Biochemist: The target is carbon monoxide dehydrogenase subunit G from Micrococcales, or possibly one domain of it: MAGHELLLTRDVDAPPEAIWRVLTDLDNAPRNLSQVVSIERIGGDGYGPGTRWRETRTMFGRSEAQEMWVESVDPPRATVVRAQAGGVDYTTTFEVTPRDGGSRITMRFAGAQQAPSVLQRLAWTVLGPIGMRVTRKAMQGDLDDIAAAAESLN

The starting binder is a nanobody: QVQLQESGGGLVQAGDSLRLSCTTSGSTFSLLIVGWFRQAPGEEREFGASITPLGNTNYADSVKGRFTISRDNAKNTVYLQMNSLKAEDTAVYYCAAVRLRLLFFGVGGPYWGQGTQVTVSS

The two are predicted to dock like this:
């Protein structure tokens, strides 16, 4: 049971269109997102269903690359990005909603895995919460970067 | 996939020290949160110590002050230094890990090693 579900929000002093531009600008992601080292396009140009790229990120002095693709877009309101690793399907949903004086980004992360054994549950219970705290902090960093970039466009 | 292998177990006398190693295969070591667990005969597996990629540690009360967990990123290895061993430390020692995901902010695993026997004679 890799029931990894995280939901974060960030209020941004920019219109939805500015946030959307930052979210979908793969070519400038390394400039806008401090944790992104590089983007290598694999398929598609622009940003739409089926666009596929290899994204390299750094954490703890190490780089890791992961192939990702766009599942859906609803400009300027929502996009779903997918990845698959280690037998787990990962989904990240970004939603942008207008509000007085700006917008709100919602980032929903989910991973789905088969039911775990007793020993898997033990390791999850002890080690999992530590990992989820690190994960939440990294996601908040991405949201903060997106907000800063969008606000600079406004 | 992360694979873990423990080594360094054996037969020792009460009061002795012993160092266990947990070596990982693959390039993901720097993303692992690693823990040592142990299972005495007839008992359930229990937590001993854990270490994060940044070196933050946590210990079960039963081993605090006697055991030290550390990591060597160059060797892809986590160590458990066990000092002042007692008969009740006799167990199979297992390492386990969860893996941080950089891109979709999840935790992969868990992954378990096969265990190494530590026997402390009085």
């Amino acid at each position: 049971m890799a029931g990894h579900e995280l939901l974060l929000t960030r209020d941004v002093d920019a219109p939805p269109e500015a946030i959307w531009r930052v979210l979908t600008d793969l070519d400038n992601a390394p400039r806008n997102l401090s944790q992104v080292v590089s983007i290598e396009r694999i398929g598609g140009d622009g940003y739409g269903p089926g666009t596929r790229w290899r994204e390299t990120r750094t954490m703890f002095g190490r780089s890791e690359a992961q192939e990702m693709w766009v599942e859906s877009v609803d400009p300027p309101r929502a996009t779903v990005v997918r990845a698959q690793a280690g037998g787990v399907d990962y989904t990240t949903t970004f939603e942008v909603t207008p509000r007085d004086g700006g917008s709100r980004i919602t980032m929903r992360f989910a991973g789905a895995q088969q039911a775990p054994s007793v020993l898997q549950r033990l390791a999850w219970t002890v080690l999992g919460p530590i990992g989820m705290r690190v994960t939440r902090k990294a996601m908040q960093g991405d949201l903060d970067d997106i907000a800063a970039a969008a606000e600079s466009l406004n | 996939q992360v694979q873990l292998q423990e080594s360094g177990g054996g037969l020792v006398q009460a009061g002795d020290s012993l160092r266990l190693s947990c070596t990982t295969s693959g390039s993901t070591f720097s993303l692992l949160i690693v823990g040592w667990f142990r299972q005495a005969p007839g008992e359930e597996r229990e937590f001993g110590a854990s270490i994060t990629p940044l070196g933050n540690t946590n210990y079960a009360d039963s081993v605090k002050g006697r055991f030290t967990i550390s990591r060597d990123n160059a060797k892809n290895t986590v160590y458990l230094q066990m000092n002042s061993l007692k008969a009740e430390d006799t167990a199979v020692y297992y390492c386990a890990a969860v893996r941080l995901r950089l891109l979709f902010f999840g935790v992969g695993g868990p992954y378990w090693g096969q265990g190494t026997q530590v026997t402390v004679s009085s």

Structural biologist: Every structure and binding outcome we discuss is a computational prediction, not a measurement.

Biochemist: Numbering sequentially along each chain, the first binder mutant is F104V, in CDR3. What does it do?

Structural biologist: Phe104 sits in a largely hydrophobic target patch that includes Met68, Val81, Ala83, Tyr90 and Phe109. Valine is expected to leave affinity about the same. Of that patch it reaches only Tyr90, and binder Val107 loses its backbone hydrogen bond to target His4, so the contacts don't explain the tolerance. The parent sequence, our best so far, stays as it is.

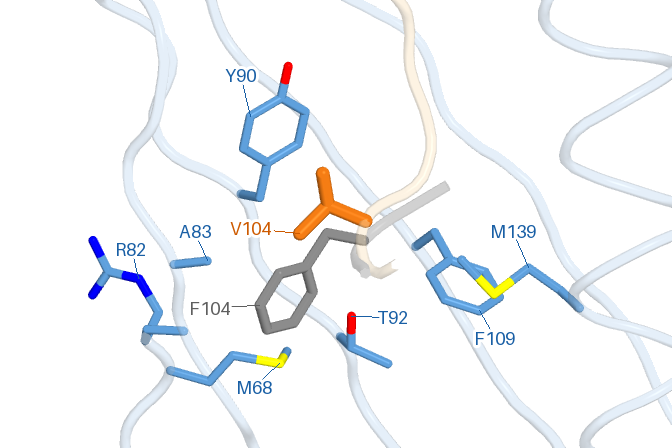
F104V, with the old side chain gray, the new one orange, and target residues including Met68, Tyr90 and Phe109 blue. Dashes in these pictures mark polar contacts in a single prediction; the text counts only contacts that most of the models share.

Biochemist: What about F105M, next door?

Structural biologist: Phe105 touches target Met107, Thr135, Ala138, Met139 and Asp142. No real change in affinity is expected, so the substitution isn't kept. Methionine lies against target Gln66, Ala83, Tyr90 and Phe109 instead, perhaps trading one surface for a comparable one.

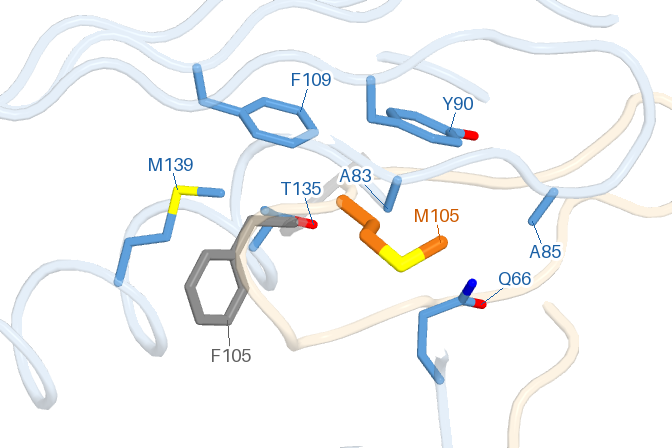
F105M with target Gln66, Tyr90, Thr135 and Met139.

Biochemist: And I33L, in CDR1?

Structural biologist: Ile33 rests on the target's helical residues Leu127 and Ile130. Leucine is expected to neither help nor hurt. It covers the same pair, as seems reasonable for an equally hydrophobic isomer, while binder Leu31 gains contact with target Phe60.

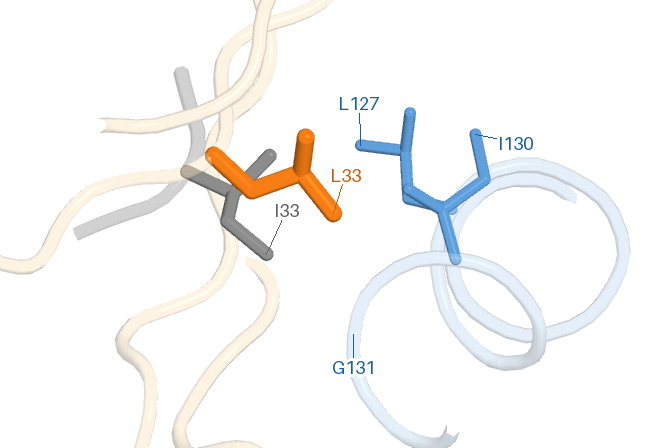
I33L beside target Leu127, Ile130 and Gly131.

Biochemist: How does L31Y fare?

Structural biologist: Leu31, also in CDR1, only grazes target Met59, Phe60 and Glu64. Predicted affinity holds steady. Tyrosine meets target Met59, Arg62 and Glu64 and hydrogen-bonds to the backbone of Arg62 and Ser63, but those bonds may merely replace bonds to water.

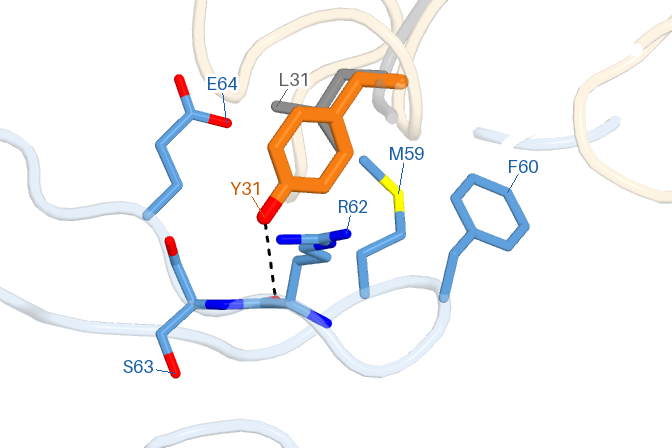
L31Y near target Met59, Arg62, Ser63 and Glu64.

Biochemist: Back in CDR3, what happens with F104M?

Structural biologist: This replaces the ring lying among target Met68, Ala83, Tyr90, Phe109 and their neighbours. The expected effect is neutral. Methionine keeps the partners I named, suggesting that aromaticity isn't essential here.

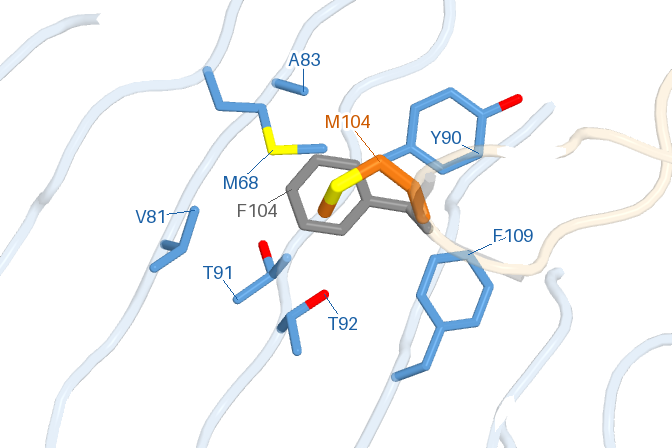
F104M among target Met68, Ala83, Tyr90 and Phe109.

Biochemist: What about a polar substitution, F105N?

Structural biologist: Phe105 spans target Met107 and the helix from Thr135 to Asp142. Affinity is expected to stay similar. Asparagine retains only Thr135; binder Leu102 gains target Ser63, and binder Arg101 loses its hydrogen bond to target Tyr90. The ring apparently contributes little in this arrangement.

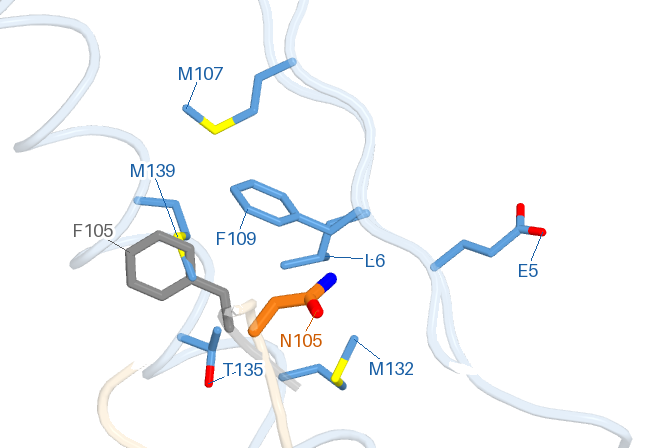
F105N with target Met107, Thr135 and Met139.

Biochemist: And L102W, in the same loop?

Structural biologist: Leu102 lies across the target's strand residues Arg57, Met59 and Glu64. Tryptophan makes little predicted difference. It contacts target Glu55, Arg57, Met59 and Met68, but binder residues 103 to 105 give up some packing, which may cancel any gain.

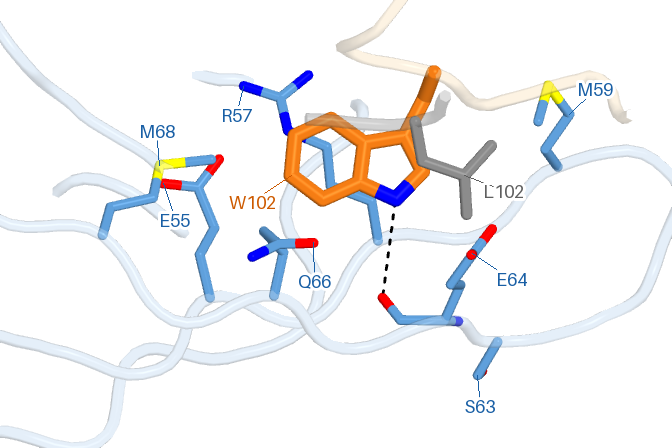
L102W against target Glu55, Arg57, Met59 and Met68.

Biochemist: What does G35N do in CDR1?

Structural biologist: Gly35 just brushes target Leu127. Asparagine is expected to reduce affinity sharply. The mutant can't be placed reliably on the target, so its contacts are unknown; a lack of room for a side chain is one possibility.

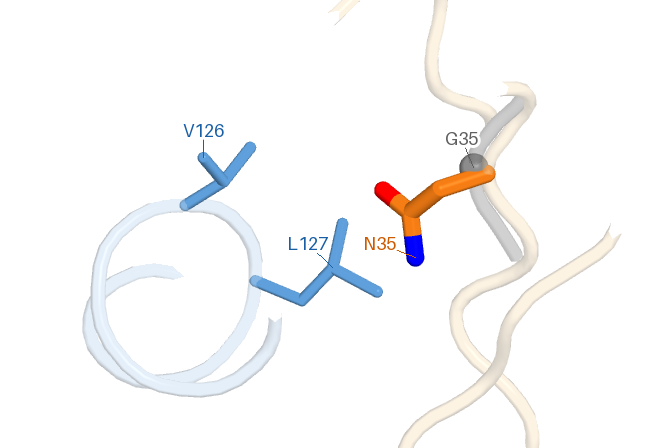
G35N overlaid on the parent sequence's pose, with target Val126 and Leu127.

Biochemist: How about L103Y, in CDR3?

Structural biologist: Leu103 touches target Glu55, Arg57, Gln66 and Met68. No appreciable effect is expected, so the starting design remains the parent sequence. Tyrosine meets target Arg57, Glu64 and Gln66, while nearby binder residues exchange partners, with gains and losses that probably balance.

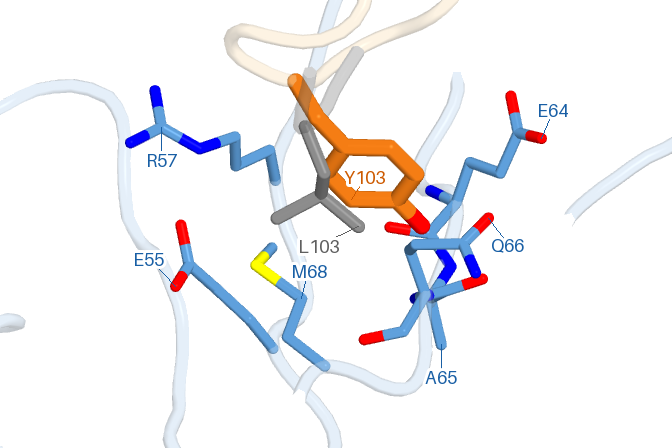
L103Y beside target Arg57, Glu64 and Gln66.

Biochemist: And L103G?

Structural biologist: That removes the leucine from the same mostly polar surface. It is expected to enhance affinity, and it joins the parent sequence. Glycine itself makes scant contact, and binder Arg101 loses its bond to target Tyr90. However, binder Phe104 leaves target Ala83 and Tyr90 for Phe94, Met107 and Met139. Glycine's flexibility may let the loop seat that ring better among hydrophobic residues.

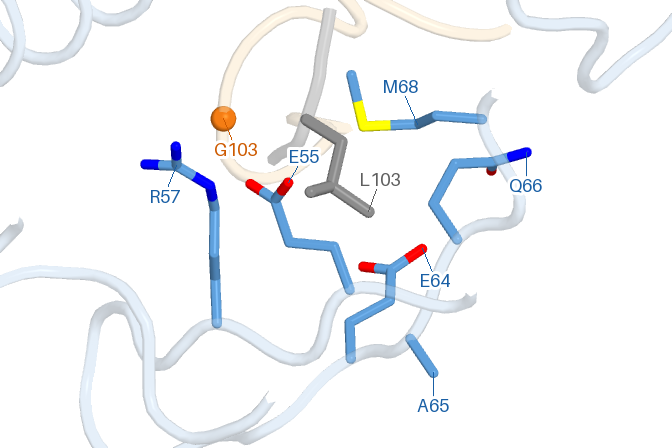
L103G with target Glu55, Arg57, Gln66 and Met68.

Biochemist: On that background, what does G35T do?

Structural biologist: Gly35 still has only glancing contact with target Leu127. Threonine is expected to hurt badly. It does pack against Leu127, while binder Val107 loses target Met132. Together with the asparagine result, this suggests the position needs glycine's small size or backbone freedom.

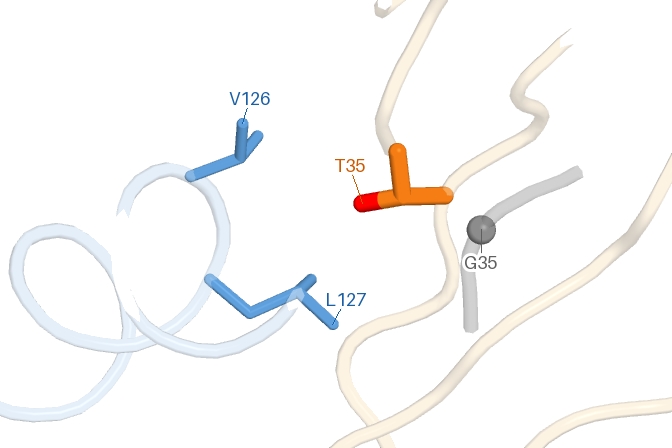
G35T next to target Val126 and Leu127.

Biochemist: What about I33N?

Structural biologist: Ile33 now leans on target Ile130. This substitution is expected to reduce affinity. Asparagine touches target Leu127 and Ile130 and hydrogen-bonds to the Leu127 backbone, but an amide probably suits this greasy surface poorly. CDR3 contacts shift too, with binder Phe104 losing target Met107 and Met139.

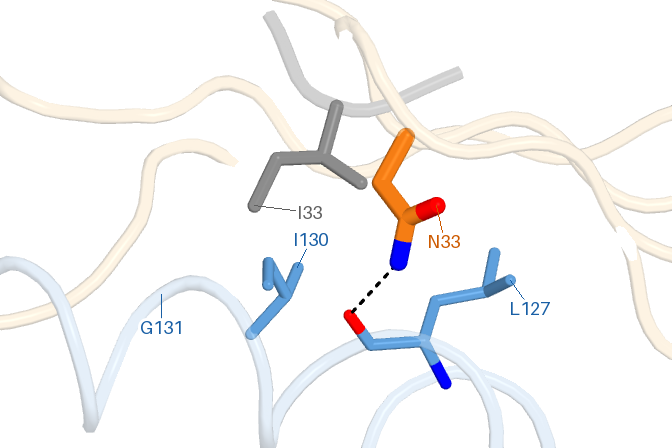
I33N near target Leu127, Ile130 and Gly131.

Biochemist: How does F105M behave in this parent sequence?

Structural biologist: Here Phe105 contacts target Gln66, Met68 and Ala83, and its backbone hydrogen-bonds to target Tyr90. Methionine is expected to help, and is carried forward. It nestles against Gln66, Ala83 and Tyr90, and binder Leu31 gains target Met59. The same substitution is neutral without Gly103, so the flexible side chain may fit better only in the rearranged loop.

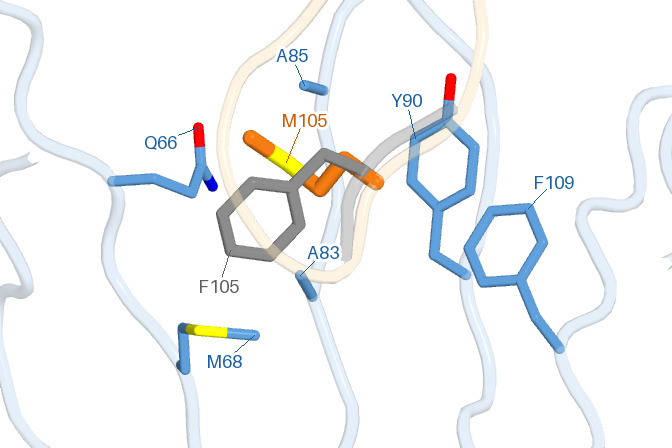
F105M among target Gln66, Met68, Ala83 and Tyr90.

Biochemist: And I33L, with both substitutions in place?

Structural biologist: Ile33 still rests on target Ile130. This time leucine is expected to hurt. It touches both Leu127 and Ile130 of the target, but binder Leu31 loses target Arg62. Given its earlier neutrality, the cost may depend on how CDR1 sits in this background.

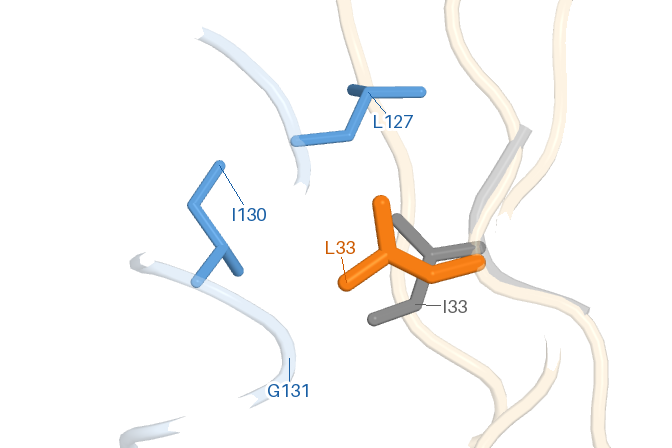
I33L with target Leu127, Ile130 and Gly131.

Biochemist: What does V107L do in CDR3?

Structural biologist: Val107 lies against target Trp124, Gly131 and Met132, with a backbone hydrogen bond to His4. Expected affinity hardly moves, so valine stays. Leucine preserves those interactions and adds contact with target Gly128 and a backbone bond to target Tyr90. Why these bring no benefit is unclear.

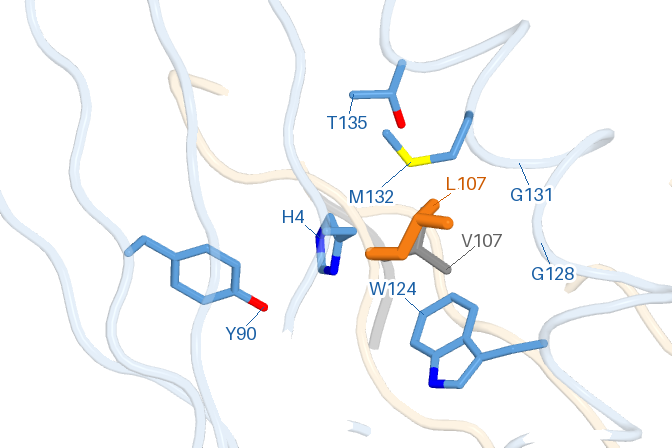
V107L near target His4, Tyr90, Trp124 and Met132.

Biochemist: And its neighbour, G106R?

Structural biologist: Gly106 skims target His4, Tyr90, Phe109 and Met132. Arginine is expected to reduce affinity greatly. It presses against His4, Tyr90 and Phe109, while binder Val107 loses its His4 bond and binder Met105 loses target Ala83. A bulky side chain probably distorts this stretch of loop.

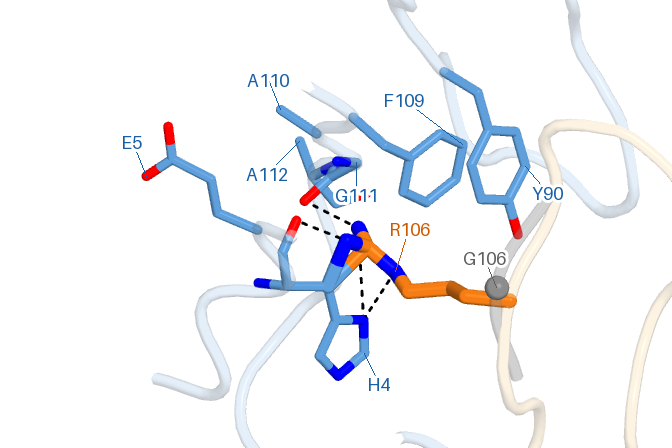
G106R beside target His4, Tyr90 and Phe109.

Biochemist: What about P53A, in CDR2?

Structural biologist: Pro53 touches Phe60 in a target loop. Alanine is expected to enhance affinity, and enters the parent sequence. It touches the same residue, so the contacts offer no explanation; relief of proline's backbone constraint is a guess.

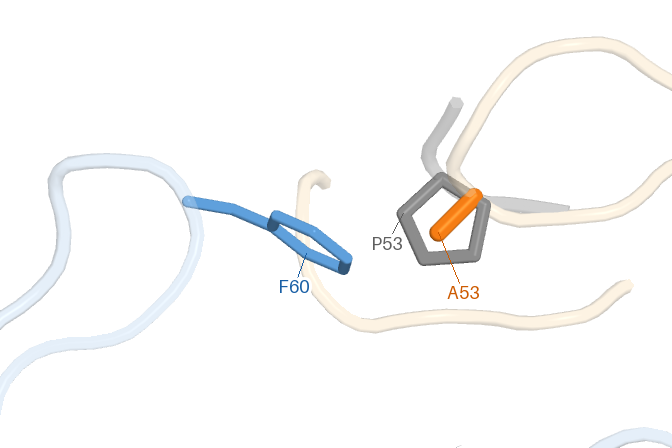
P53A next to target Phe60.

Biochemist: How does G106Y fare?

Structural biologist: Gly106 now lightly contacts target His4, Tyr90, Phe109 and Thr135. Tyrosine is expected to hurt severely. It meets target Tyr90, but contacts shift widely: binder Ala53 loses target Phe60, and binder Leu100 loses target Met59. As with arginine, the loop seems unable to accommodate the bulk.

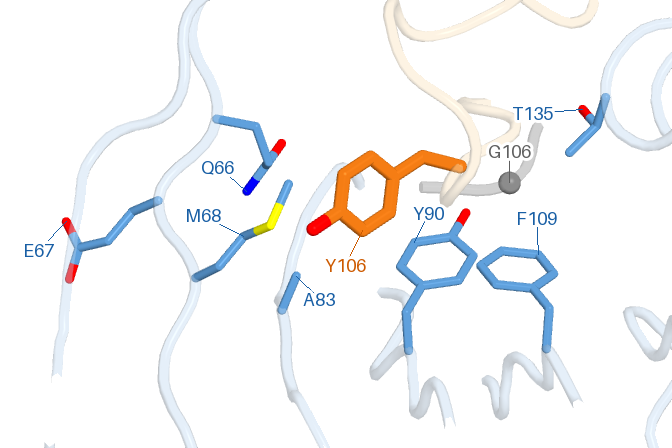
G106Y with target Tyr90, Phe109 and Thr135.

Biochemist: Which design comes out best overall?

Structural biologist: The one carrying P53A, L103G and F105M. Its interface is modelled with confidence, and it is expected to bind far better than the starting nanobody: QVQLQESGGGLVQAGDSLRLSCTTSGSTFSLLIVGWFRQAPGEEREFGASITALGNTNYADSVKGRFTISRDNAKNTVYLQMNSLKAEDTAVYYCAAVRLRLGFMGVGGPYWGQGTQVTVSS

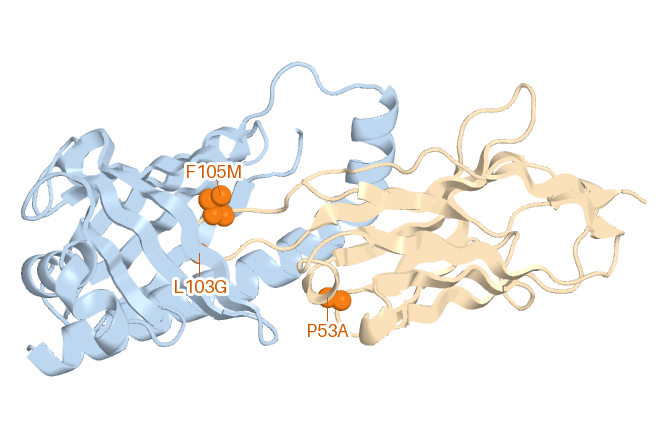
The final complex, with the target pale blue, the binder pale orange, and the substituted residues Ala53, Gly103 and Met105 as orange spheres.

Biochemist: So what does this target want from a binder?

Structural biologist: The predictions favor hydrophobic coverage of the target's helical surface from Leu119 to Val134. Binder Ile33, Val98, Leu100, Val107 and Pro110 provide it, along with framework Phe37, Phe47 and Trp112. Binder Ala53 and Leu54 cover target Phe60. Polar links include a salt bridge from binder Arg99 to target Glu64, and hydrogen bonds from binder Ser27 to target Arg62 and from the Val107 backbone to target His4. Most of these positions aren't varied, so their importance is inferred from the structure.

In CDR3, the favored combination is flexible Gly103, hydrophobic Phe104 reaching target Phe94, Met107 and Met139, and pliable Met105 against target Ala83 and Tyr90. The predictions also favor keeping binder Gly35, Gly106 and Ile33: avoid polar side chains at 33 and 35 and bulky ones at 106, and treat even leucine at 33 with caution. Larger side chains at 31, 102 and 107 bring no predicted gain, so loop fit seems to matter more than added contact.